The binder covers a mostly helical surface of an ANR family transcriptional regulator, where exposed aromatic side chains lie among arginines and glutamates. Every structure and binding effect described here is a computational prediction, not a measurement.

Target sequence: MKKLESYRDFSQHAAEMERAGAWKQAESAWEKAATVARRRENQEWAENRRLFCAHYVRYPARRPEVNHG

Starting minibinder, 86 residues: SPAAKLLARVKAGPKTPMEFWSSLEGLEPDPAKELSEQEKKEYAAINKIQKLAVKKLDEAAKTGDFAKMLRKLIKEAIPILKKVLQ

From the binder's second helix, M18 and W21 meet target F52. The following loop runs past target Y7, R8 and R39, and the third helix stretches from target E41 across W45 to Y59. Each design modifies the template, meaning the best binder so far, and its changes carry forward only if it improves on that template.

The A32L+D58E design is predicted to bind about as well as the starting template. In the loop, leucine rests against target R8, which alanine only grazes. In the third helix, glutamate keeps the aspartate's hydrogen bond to target H55 and salt bridge to target R58, and also leans on the histidine. The extra packing brings no evident gain.

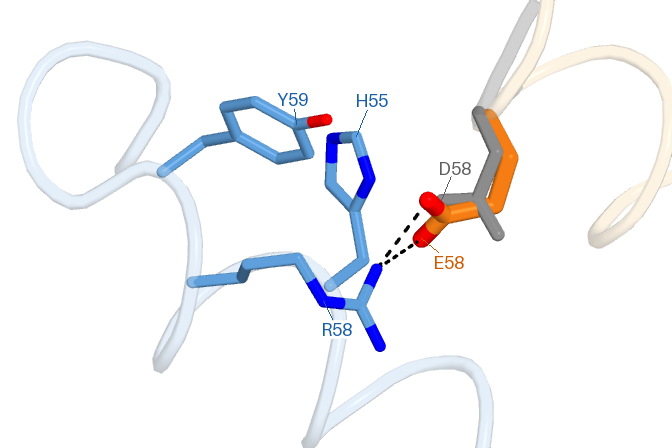
D58E beside target H55, R58 and Y59, with the old side chain gray, the new one orange and target residues blue. Here and below, any dashes link polar atoms that lie close in one sampled model; some don't hold up in repeat predictions, and the text doesn't count them.

Once E28D+I46V+Q50R is introduced, the binder becomes far weaker in the prediction. In the template, all three positions touch target W45, and loop residue E28 also hydrogen-bonds to target Y7. The new design cannot be placed reliably, so its contacts are unknown. Disturbing several neighbours of one tryptophan is a plausible cause.

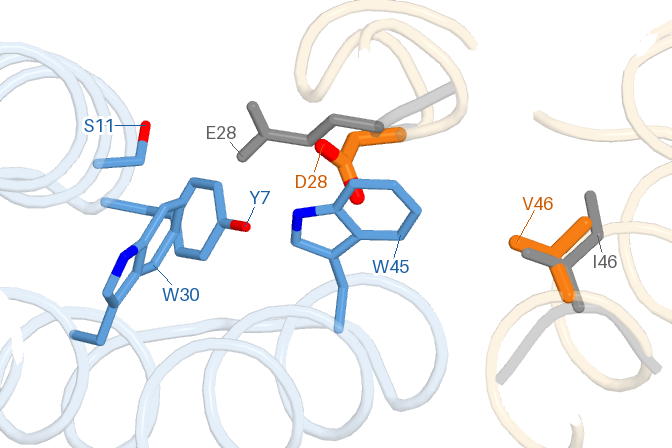
E28D and I46V, laid onto the template's pose, with target Y7, S11, W30 and W45.

With K51S+L57Y, binding is expected to stay level. Both changes lie in the third helix, where position 51 hardly reaches target N48 as either residue. Tyrosine at 57 retains the leucine's contact with target F52 but gives up target H55, suggesting some latitude here.

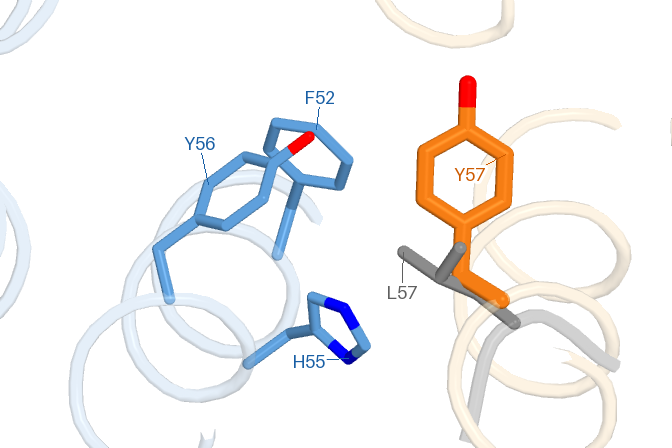
L57Y with target F52, H55 and Y56.

The modelled grip of K33Y+D58E neither tightens nor loosens. Loop position 33 hydrogen-bonds to target R39 through its backbone, which tyrosine supplies just as lysine does. Glutamate at 58 again preserves the links to target H55 and R58.

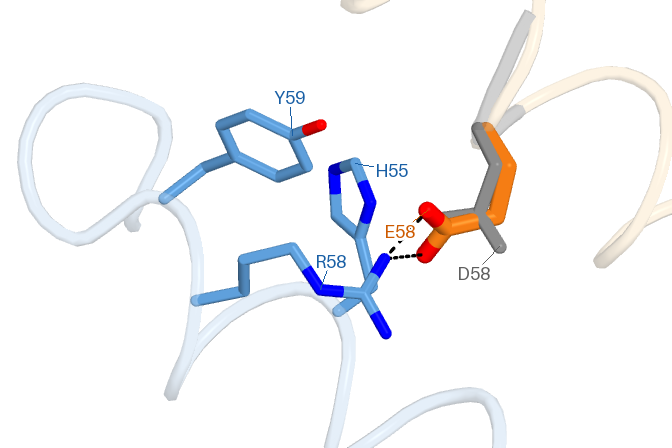
D58E with target H55, R58 and Y59.

The M18A+L24Y+E28I design is predicted to bind far worse. The long, flexible M18 nestles among target W23, F52, Y56 and P64, whereas alanine reaches only the proline. Isoleucine at 28 meets target W30 and W45 but cannot keep the hydrogen bond to target Y7. Tyrosine at 24 touches target W45 more than leucine does, apparently too little to compensate.

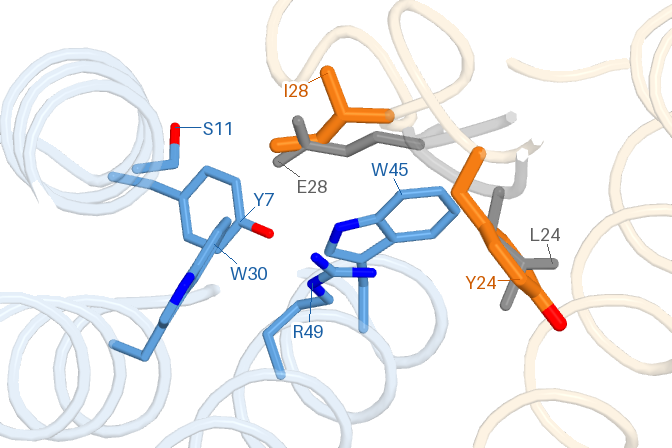
E28I and L24Y with target Y7, S11, W30, W45 and R49.

P29W+K40Y makes a much weaker binder, as computed. The loop proline fits against target E41, N42 and W45, with a backbone hydrogen bond to the asparagine. Tryptophan keeps only target E41, and binder L27, K33 and L35 lose contacts too, although Q50 and A61 gain some. Position 40 remains peripheral, so the likelier explanation is that the bulky ring unseats the loop.

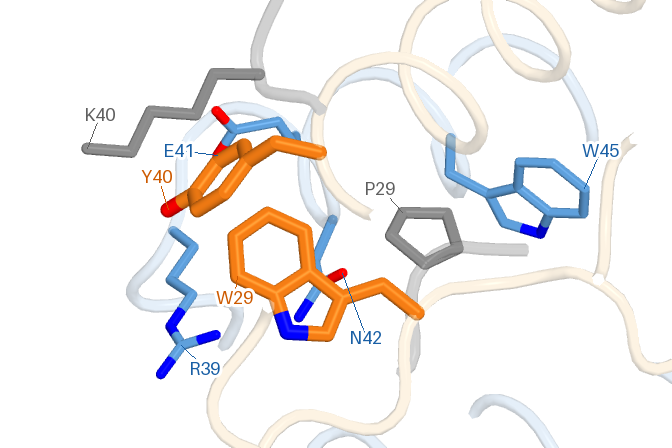
P29W and K40Y with target R39, E41, N42 and W45.

With L27R+Y43N+I46K, binding is expected to decrease. Arginine in the loop and lysine in the third helix both still lie against target W45, and the arginine adds a hydrogen bond to target N42. However, the smaller residue at 43 leaves target E41, binder E28 trades target Y7 for target R8, and binder M18 loses target F52. These losses may outweigh the new polar contacts.

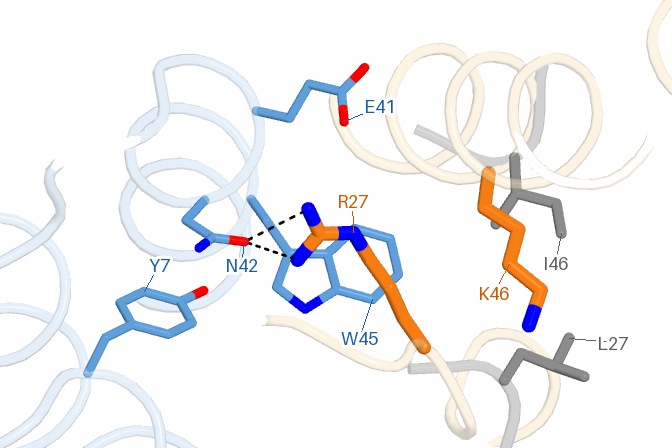
L27R and I46K with target Y7, E41, N42 and W45, the old binder laid onto the new pose.

The predicted grip of E25D+P79A tightens. Binder E25, in the loop, sits close to target E18, and the shorter aspartate makes no lasting contact, plausibly easing repulsion between the acids. Position 79, in the fourth helix, stays off the interface, though replacing a helical proline could steady the fold. Either change may be responsible. Despite losing a hydrogen bond from binder N47 to the backbone of target W45, this design becomes the template.

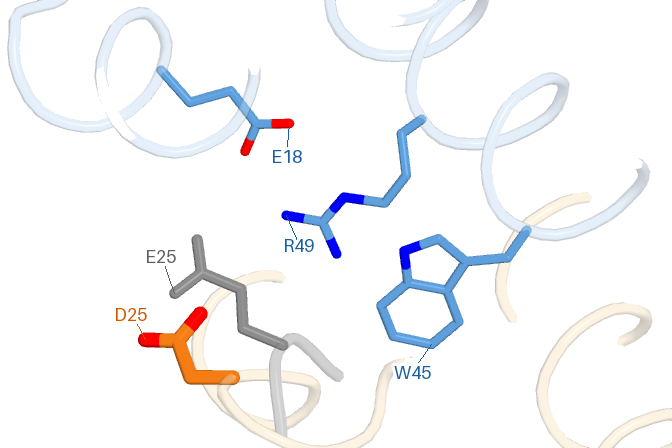
E25D with target E18, W45 and R49.

The K40V+V54Y+L57M design is computed to bind worse than this new template. Along the third helix, position 40 stays marginal, and methionine at 57 holds target F52 and H55 while reaching target Y56. Tyrosine at 54 keeps target L51 but exchanges target F52 for N48, so the compact valine may suit this hydrophobic spot better.

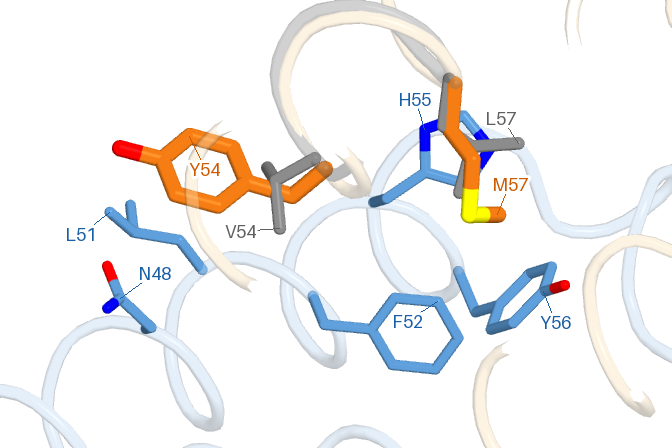
L57M and V54Y with target N48, L51, F52, H55 and Y56.

Once E28L+L35W is introduced, the modelled binder becomes far weaker. Leucine still touches target Y7 and W45, but lacks the hydrogen bonds that glutamate makes to target Y7 and S11 in this template. Tryptophan at 35 retains target R39 and E41. Binder L27 and P29 both lose packing, which suggests a less well seated loop.

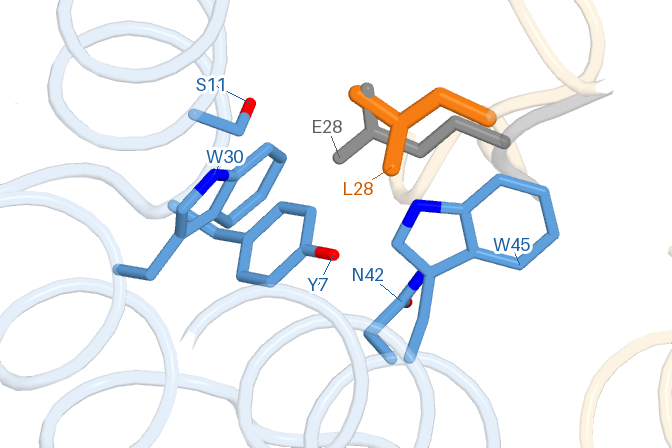
E28L with target Y7, S11, W30, N42 and W45.

With D30E+F66Q, binding is expected to match the template. The longer acid in the loop preserves the salt bridge to target R8 and the backbone hydrogen bond to target R39. In the fourth helix, glutamine hydrogen-bonds to target R62 where phenylalanine lies against it, seemingly an even trade.

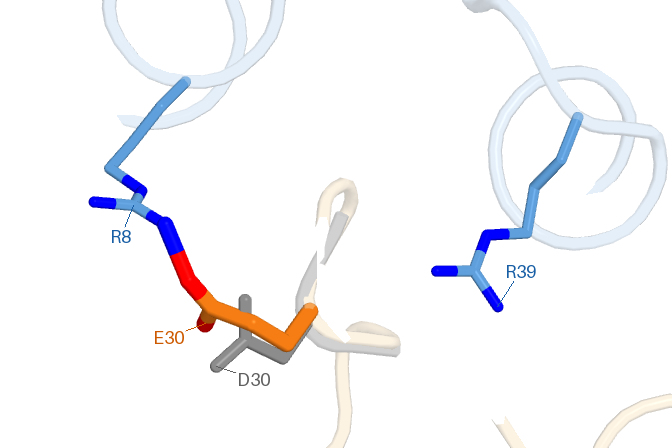
D30E with target R8 and R39.

The computed grip of D30S+A61D loosens. Serine retains the backbone bond to target R39 but has no charge to pair with target R8. Aspartate at 61, in the third helix, gives up the alanine's contact with target Y59 for a hydrogen bond to target H55 and a salt bridge to target R62. The new ion pair apparently fails to repay these losses.

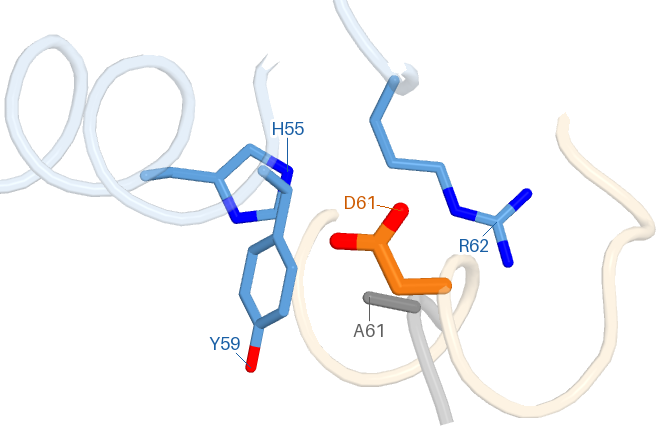
A61D with target H55, Y59 and R62.

The E28W+L57K design is predicted to bind far worse. It has no dependable modelled position on the target, so only the old contacts offer clues. A large ring replaces the acid that bonds to target Y7 and S11, and a charge replaces the leucine against target F52 and H55. Either could be costly.

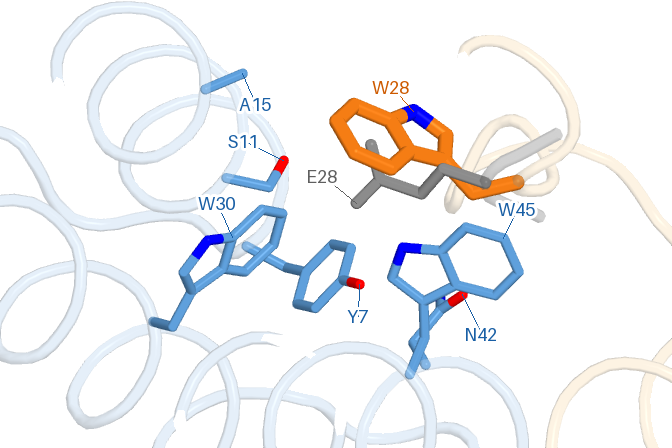
E28W with target Y7, S11, A15, W30, N42 and W45.

Once P17F+P31A+E34W is introduced, the binder becomes tighter in the prediction. Position 17, in the second helix, only skims the target before and after, as does loop position 34. Alanine at 31 keeps target Y7 but loses target R8, while binder N47 regains its bond to the backbone of target W45. These contacts do not clearly explain the gain. All three changes enter the template.

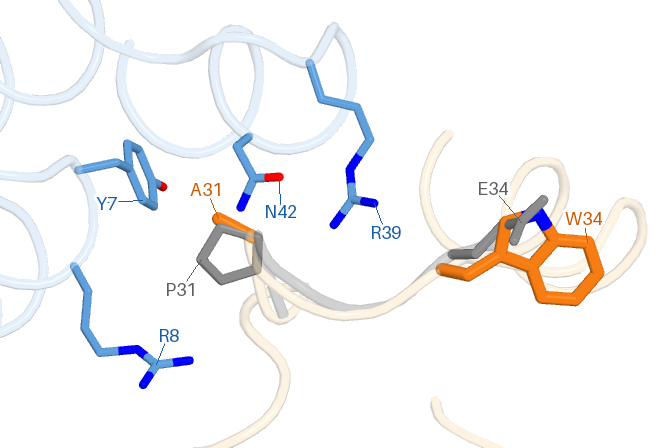
P31A and E34W with target Y7, R8, R39 and N42.

With L24F+E28D, binding is expected to hold steady. Phenylalanine in the second helix touches target W45 less than leucine does. Aspartate at 28 keeps that tryptophan but loses the bonds to target Y7 and S11. Binder D30 picks up contacts with target Y7, R8 and N42 as other loop contacts lapse, so rearrangement may compensate. The glutamate's hydrogen bonds appear dispensable in this setting.

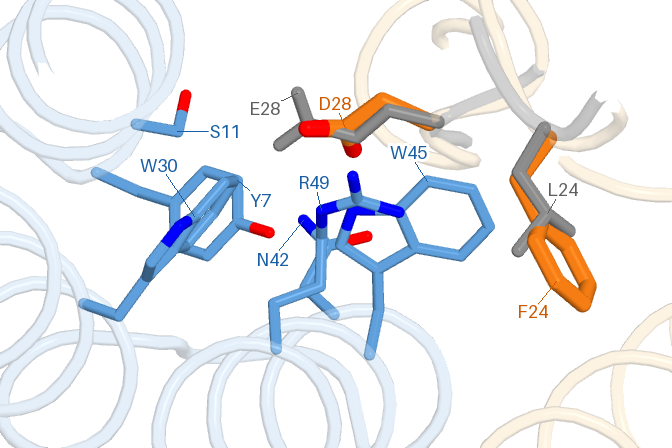
E28D and L24F with target Y7, S11, W30, N42, W45 and R49.

The predicted grip of D30E+Q50W+A61H loosens sharply. Tryptophan at 50, in the third helix, spreads over target W45, N48, R49 and F52 but forfeits the glutamine's hydrogen bond to the arginine. Binder W21 loses target E18 and R49, perhaps through crowding. Histidine at 61 shifts from target Y59 to R62, and glutamate at 30, tolerated earlier, now loses its bonds to target R8 and R39.

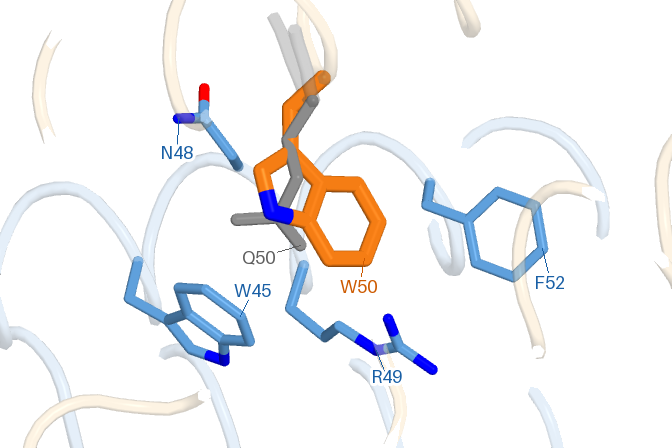
Q50W with target W45, N48, R49 and F52.

The best design overall carries P17F+E25D+P31A+E34W+P79A. It is predicted to bind far better than the start, with a confidently modelled interface.

Final sequence: SPAAKLLARVKAGPKTFMEFWSSLDGLEPDAAKWLSEQEKKEYAAINKIQKLAVKKLDEAAKTGDFAKMLRKLIKEAIAILKKVLQ

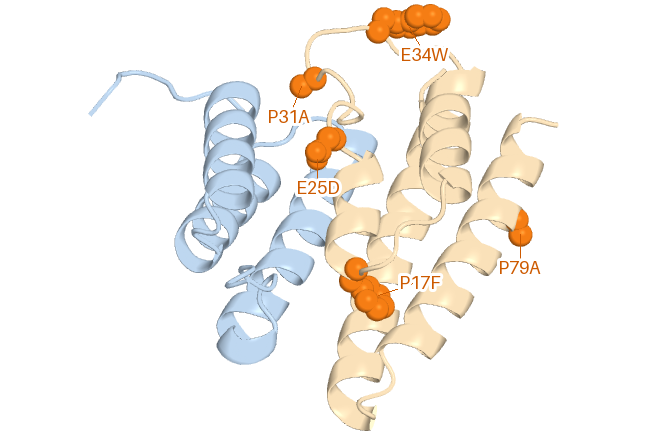
The final complex, with the target pale blue, the binder pale orange and side chains that differ from the start as orange spheres.

The predictions favor a binder that covers this target's aromatic residues with well-fitted hydrophobic side chains. Binder M18, W21, V54 and L57 surround target F52, while binder L24, P29 and I46 meet target W45. Polar groups complete the interface: amides at binder 47 and 50 supply hydrogen bonds, and acids at 30 and 58 pair with target R8 and R58, where either acid length can serve. An acid is also favored at binder 28, since every design with a hydrophobic residue there fares far worse, though always alongside other changes.

The predictions argue against shrinking binder M18, putting large rings at 29, 50 or 54, and possibly leaving an acid close to target E18. Both improvements preserve the central side chains, alter the margins and replace at least one proline, although no single change can be credited.